Nanobody variants against a Bacteroidota arsenate reductase

A helical tryptophan marked the binding site on this arsenate reductase from Bacteroidota, alongside an alanine-rich stretch of the C-terminal helix. All structures and binding outcomes below were computed, reflecting the quality of a predicted interface, and none was tested by experiment.

Target sequence: MKVYGITNCNTVKKALDWFKANHVAYEFHDFKKSGISESKLAEWSKKAGYEKLMNKQGLTWKGLEPAVKESITNEKAAFNLLQEKTSIIKRPVIEDGDFLFFGFDEAVYAKHFAKG

Starting nanobody: QVQLQESGGGLVQPGGSLRLSCAASGFTVKDAFMSWVRQAPGEGREWVSSITANGGSTYYADSVKGRFTIARDNVKNTLYLLMDSLKSDDTAVYYCARRDSGSPDNRNMYWGQGTQVTVSS

Structure prediction before any mutation:
Amino acid sequence: MKVYGITNCNTVKKALDWFKANHVAYEFHDFKKSGISESKLAEWSKKAGYEKLMNKQGLTWKGLEPAVKESITNEKAAFNLLQEKTSIIKRPVIEDGDFLFFGFDEAVYAKHFAKG
Amino acid sequence: QVQLQESGGGLVQPGGSLRLSCAASGFTVKDAFMSWVRQAPGEGREWVSSITANGGSTYYADSVKGRFTIARDNVKNTLYLLMDSLKSDDTAVYYCARRDSGSPDNRNMYWGQGTQVTVSS
């Protein structure tokens, strides 16, 4: 199972702590150290839609110039922005086979890991 | 070796109650992430409830919230599912399940044989 995020994010820390406490093995991908590939963003967008990938409630998005925000009208524009500013990507991203989930939700985690 | 044995199922009327038991051996239920999963005839397995290791946080499927309670008795090393206000849709074989914490891919599970719950007027 892969977890994508940044280590200094409280929501990511809550997720990692939950996985450790419940003996769920994971591999961590740090956006700040490794960035993110366009192919991975495309994979996520096919499953969830590119708008689902973006955290528009965070400071990085709110700090963008209005013209930049207005330019994000398609998948390609979104991916270019997300690769440049990975802080906009909703985090953590939980990827386990076909399972893909954005954020921290203990009940969603419990449901997924209860059945293997 | 890890073993799980469910019991306590049966035939009940709608609105009735049952308590399912899962006797565990080969591990300590306090230290495990454990779940109840059910399977109706012709259906896939449906998650019902889970209890986390140590702190014992509990989670429920929306279909059973407010009616079912997961609990454990660490002295008896037993997991319970207390079922109230039973409905015909609750008819299924109920399985106790534990994740194999030694599995690197998180996909190996220990299952019991199941116990039948039938809710019928």
């Amino acid at each position: 199972m892969k977890v994508y995020g940044i280590t200094n994010c409280n929501t990511v820390k809550k997720a990692l702590d939950w996985f450790k406490a419940n003996h769920v093995a994971y591999e961590f991908h740090d956006f700040k150290k490794s960035g993110i590939s366009e192919s991975k963003l495309a994979e996520w967008s096919k499953k969830a839609g590119y708008e689902k990938l973006m955290n528009k409630q965070g400071l990085t998005w709110k700090g963008l110039e209005p013209a930049v925000k207005e330019s994000i009208t398609n998948e390609k524009a979104a991916f270019n922005l997300l690769q440049e500013k990975t802080s906009i990507i909703k985090r953590p991203v939980i990827e386990d086979g076909d399972f893909l989930f954005f954020g921290f939700d203990e009940a969603v985690y419990a449901k997924h890991f209860a059945k293997g | 070796q890890v073993q799980l044995q469910e019991s306590g199922g049966g035939l009940v009327q709608p609105g009735g109650s049952l308590r399912l038991s899962c006797a565990a051996s080969g591990f300590t239920v306090k230290d495990a992430f454990m779940s109840w999963v059910r399977q109706a005839p012709g259906e896939g397995r449906e998650w019902v409830s889970s209890i986390t290791a140590n702190g014992g946080s509990t989670y429920y499927a929306d279909s059973v919230k407010g009616r079912f309670t997961i609990a454990r008795d660490n002295v008896k090393n037993t997991l319970y599912l207390l079922m109230d206000s039973l409905k015909s849709d609750d008819t299924a074989v109920y399985y106790c399940a534990r994740r194999d914490s030694g599995s690197p891919d998180n996909r190996n599970m220990y299952w019991g044989q199941g116990t039948q719950v039938t809710v019928s007027s």

Residues were numbered sequentially along each chain, without an antibody numbering scheme. Each set of nanobody mutations was applied to, and compared with, the working design, meaning the best one so far.

(1) Y59K made predicted binding far weaker. In the starting nanobody, Tyr59 of CDR2 lay against target Glu106, Ala107 and Ala110 and hydrogen-bonded to Trp18 and Glu106. The variant could not be placed reliably on the target, perhaps because a flexible, charged lysine covered the alanines less well than a ring.

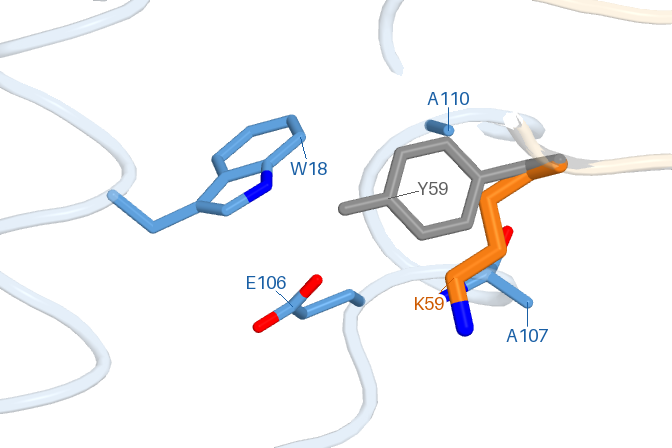
Y59K overlaid on the earlier pose, with the old side chain gray, the new one orange, and target Trp18, Glu106, Ala107 and Ala110 blue. These views use one predicted model apiece and draw its polar contacts as dashes; a bond that most other predictions lack is treated as absent in the text.

(2) Y59N also came out far behind in the prediction. Asparagine could offer hydrogen bonds but lacked the reach and broad face with which tyrosine met the target helix. No dependable binding mode emerged, again suggesting a need for nonpolar surface here.

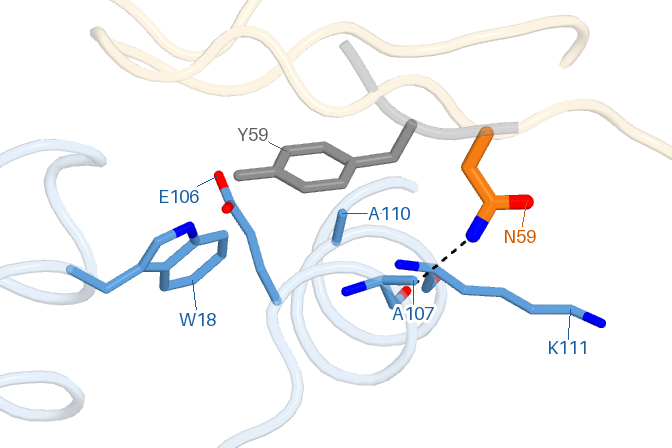
Y59N with target Trp18, Glu106, Ala107, Ala110 and Lys111.

(3) With R99N/S101D, predicted affinity decreased sharply. In CDR3, Arg99 had hydrogen-bonded to the backbone of target His23 and touched Val24 and Phe113, while nanobody Ser101 rested on His23. The variant's position was uncertain, and either the shortened side chain or the added negative charge could have been responsible.

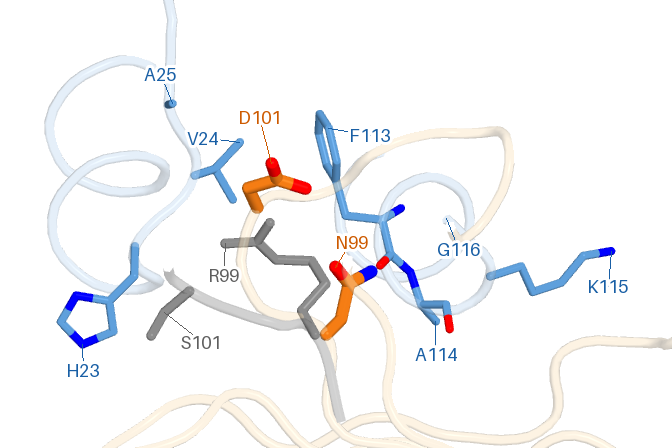
R99N/S101D on the earlier pose, near target His23, Val24 and Phe113.

(4) S101T/M109Y was predicted to improve binding and became the working design. In CDR3, Thr101 kept the contact with target His23. Nanobody Tyr109 covered target Ala114, Lys115 and Gly116 as methionine had, but also reached Phe113 and hydrogen-bonded to the backbones of Phe113 and Gly116. The salt bridge to target Asp96 passed from nanobody Arg107 to Arg99. This comparison alone could not apportion the gain.

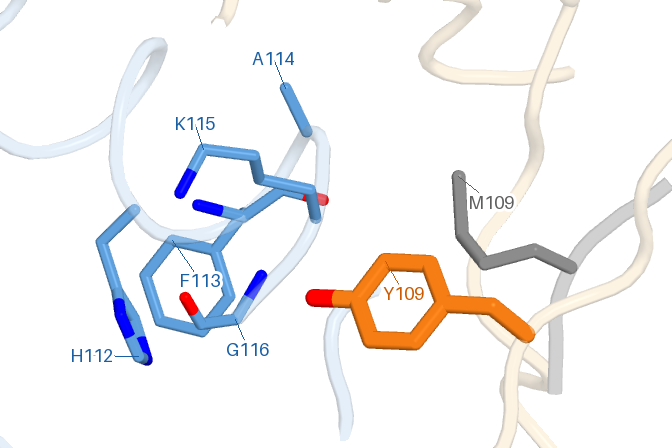
M109Y beside target His112 through Gly116.

(5) F33Y was predicted to impair binding severely. Phe33 of CDR1 had sat between two target helices, touching Trp18, Asn22, Ala110 and Phe113. A single added hydroxyl left no credible pose, suggesting that this largely nonpolar pocket lacked either room or a hydrogen-bond partner for it.

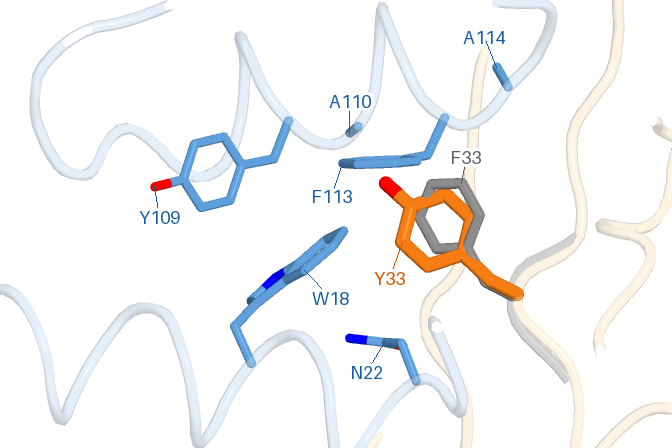
F33Y on the earlier pose, among target Trp18, Asn22, Ala110 and Phe113.

(6) Predicted binding was much weaker for S35V/A53E. Ser35 of CDR1 had contacted target Ala114, and Ala53 of CDR2 had bonded through its backbone to target Asn22. Larger side chains may have crowded these close approaches, but the complex was too uncertain to show which mattered.

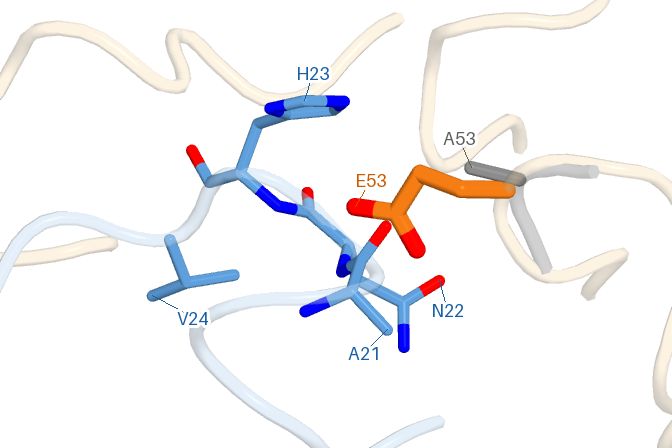
A53E on the earlier pose, beside target Ala21 through Val24.

(7) T101N/S103G fell far behind in the prediction. Within CDR3, Thr101 had leaned on target His23, whereas Ser103 only grazed target Ala25. The variant found no convincing placement, possibly because losing a branched side chain and adding glycine loosened the loop.

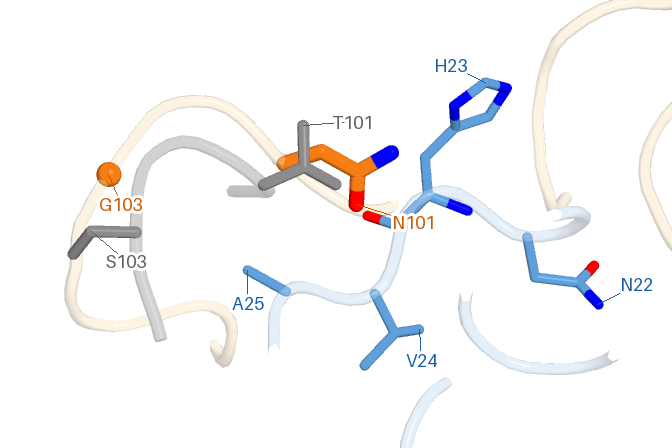
T101N/S103G with target Asn22 through Ala25.

(8) S50W increased predicted affinity and was carried forward. Ser50 of CDR2 had scarcely reached target Ala110 and Ala114, whereas tryptophan lay against both and against Lys111. The indole probably filled space left above the small alanines. Nearby, nanobody Phe33 exchanged its contact with target Ala110 for one with Val24, and nanobody Ser35 lost touch with Ala114.

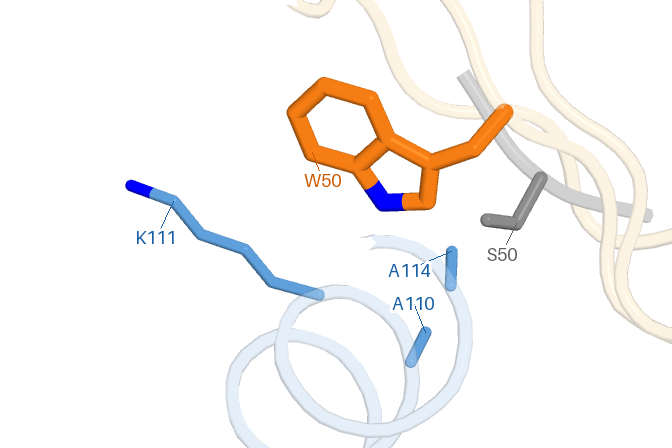
S50W with target Ala110, Lys111 and Ala114.

(9) T52N gave far weaker predicted binding. Thr52 of CDR2 had only brushed target Trp18, Asn22 and Ala110, yet the variant could not be positioned with confidence. These slight contacts did not explain so large an effect.

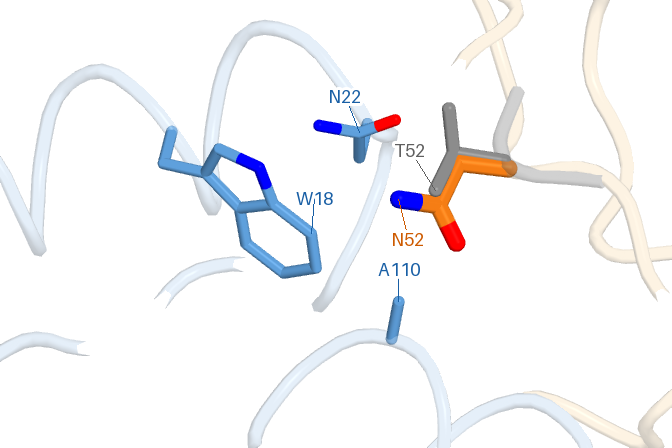
T52N on the earlier pose, near target Trp18, Asn22 and Ala110.

(10) For W50S/T101S, predicted affinity decreased steeply, and no reliable pose remained. Nanobody Trp50 had covered target Ala110, Lys111 and Ala114. Nanobody Thr101 had by then touched target Val24 and Phe113 and bonded to the backbones of His23 and Ala25. This variant differed from design 4 only at position 101, suggesting that threonine's extra methyl group mattered in addition to the indole.

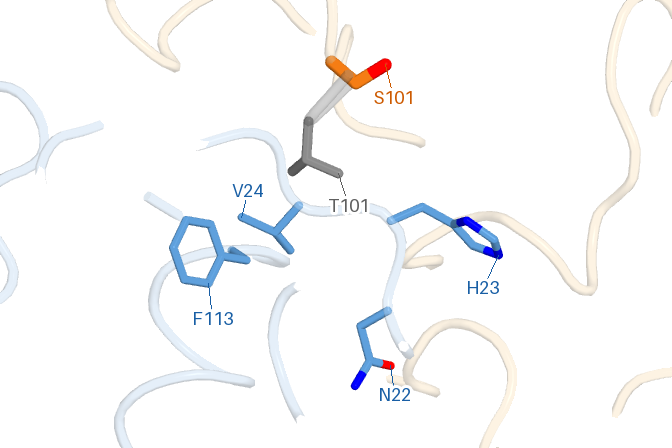
T101S on the earlier pose, near target Asn22, His23, Val24 and Phe113.

(11) G55K/Y59F came out ahead in the prediction and became the working design. In CDR2, Gly55 had made no lasting contact, whereas Lys55 formed a salt bridge with target Glu106. Nanobody Phe59 kept the ring's contacts with target Ala107 and Ala110 and added Glu106, while framework Trp47 gained a hydrogen bond to the backbone of target Ala114. The tyrosine hydroxyl thus appeared dispensable, although neither mutation was tested alone.

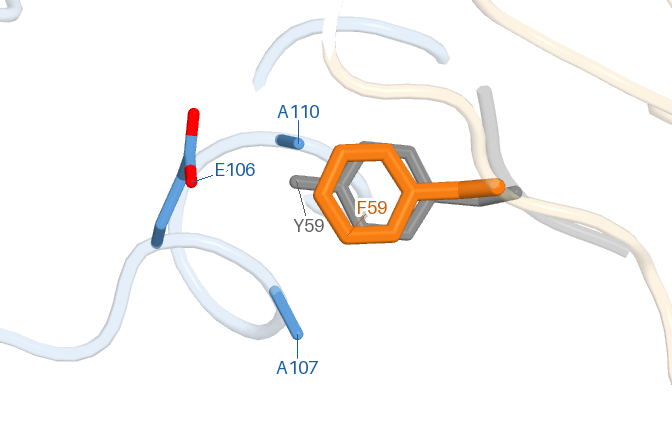
Y59F with target Glu106, Ala107 and Ala110.

(12) R99Y left predicted binding essentially unchanged and was not kept. Nanobody Arg99 had touched target Phe113 and bonded to its backbone, whereas tyrosine rested on Val24. Nanobody Pro104 gained contacts with target Ala25 and Glu27, so gains and losses plausibly cancelled.

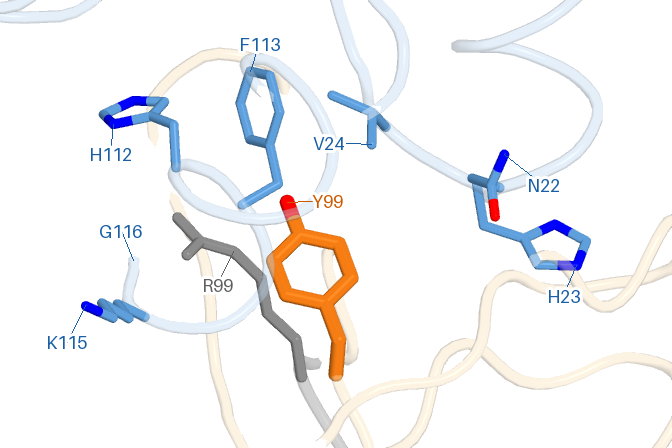
R99Y near target His23, Val24 and Phe113.

(13) F33L/A53R was predicted to impair binding greatly. Nanobody Phe33 had contacted target Trp18, Asn22, Ala110, Phe113 and Ala114, and nanobody Ala53 had fitted against Asn22. Leucine may have underfilled the pocket, or arginine crowded its edge, but there was no trustworthy pose to distinguish these explanations.

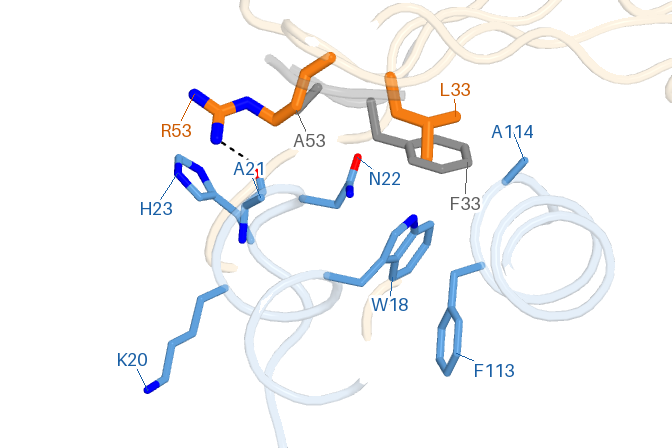
F33L/A53R with target Trp18, Asn22, Phe113 and Ala114.

(14) Predicted binding was weaker with F59I/Y109T. Nanobody Ile59 still met target Ala107 and Ala110 but traded Glu106 for Lys111. Nanobody Thr109 hardly reached target Ala114, Lys115 and Gly116, whose backbones had hydrogen-bonded to tyrosine, and framework Trp47 lost its hold on Ala114. Either mutation could have contributed.

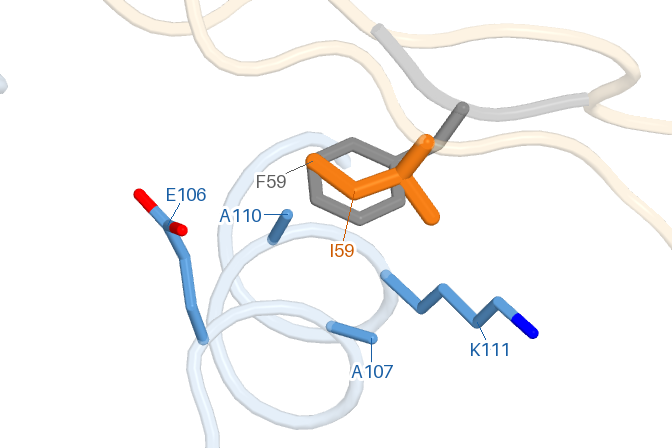
F59I with target Glu106, Ala107, Ala110 and Lys111.

(15) Y109M increased predicted affinity and was retained. The restored CDR3 methionine only skimmed target Ala114, Lys115 and Gly116, giving up tyrosine's hydrogen bonds, so the contacts did not account for the gain. The result suggested that those bonds were unnecessary and that the benefit in design 4 owed more to S101T.

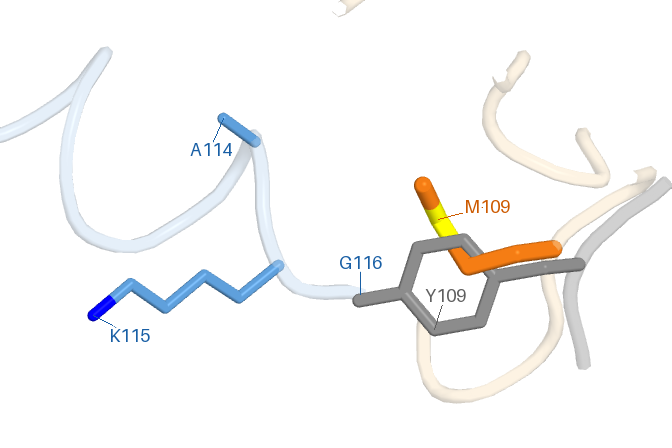
Y109M beside target Ala114, Lys115 and Gly116.

(16) R99E/N106I made predicted binding much weaker. In CDR3, Arg99 had bonded to the backbone of target Phe113, while Asn106 had touched target Val24 and Ala25 and bonded to the latter's backbone. The modelled complex was unreliable. Glutamate may have been repelled by target Asp96, and isoleucine could not supply asparagine's side-chain hydrogen bond.

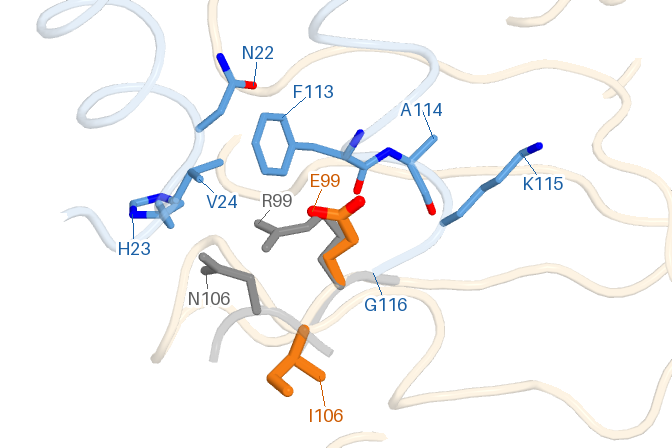
R99E/N106I on the earlier pose, near target His23, Val24 and Phe113.

Design 15 was the best overall. It differed from the start by S50W/G55K/Y59F/S101T and had far stronger predicted binding, with a confidently modelled interface.

Final nanobody: QVQLQESGGGLVQPGGSLRLSCAASGFTVKDAFMSWVRQAPGEGREWVSWITANKGSTFYADSVKGRFTIARDNVKNTLYLLMDSLKSDDTAVYYCARRDTGSPDNRNMYWGQGTQVTVSS

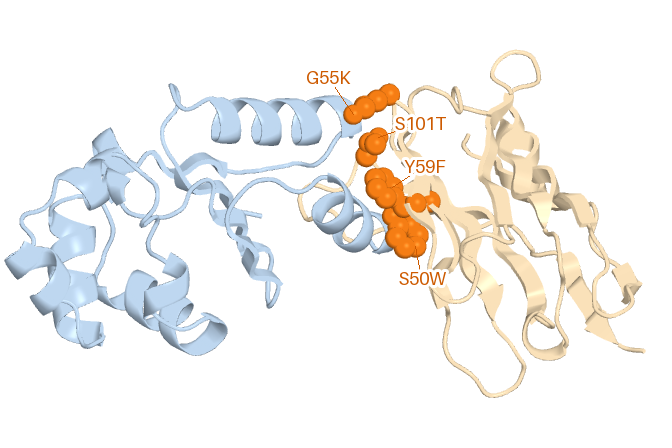
The final complex, with the target pale blue, the nanobody pale orange, and side chains that differ from the start as orange spheres.

The predictions favored aromatic coverage of the target helices. Nanobody Phe33 fitted against target Trp18 and Phe113, while nanobody Trp47, Trp50 and Phe59 spread over target Ala107, Ala110 and Ala114. Around this core, the favored design paired its Lys55 with target Glu106 and its Arg107 with target Asp96. It also kept compact residues along target Asn22 through Ala25, namely Ala53, Thr101 and Asn106. Nanobody position 99 accepted arginine or tyrosine, and position 109 ultimately preferred methionine to tyrosine. The single mutations to avoid were tyrosine at 33, asparagine at 52, and lysine or asparagine at 59. Large charged residues at 53 and acidic residues at 99 or 101 were also disfavored, although that evidence came only from paired mutations.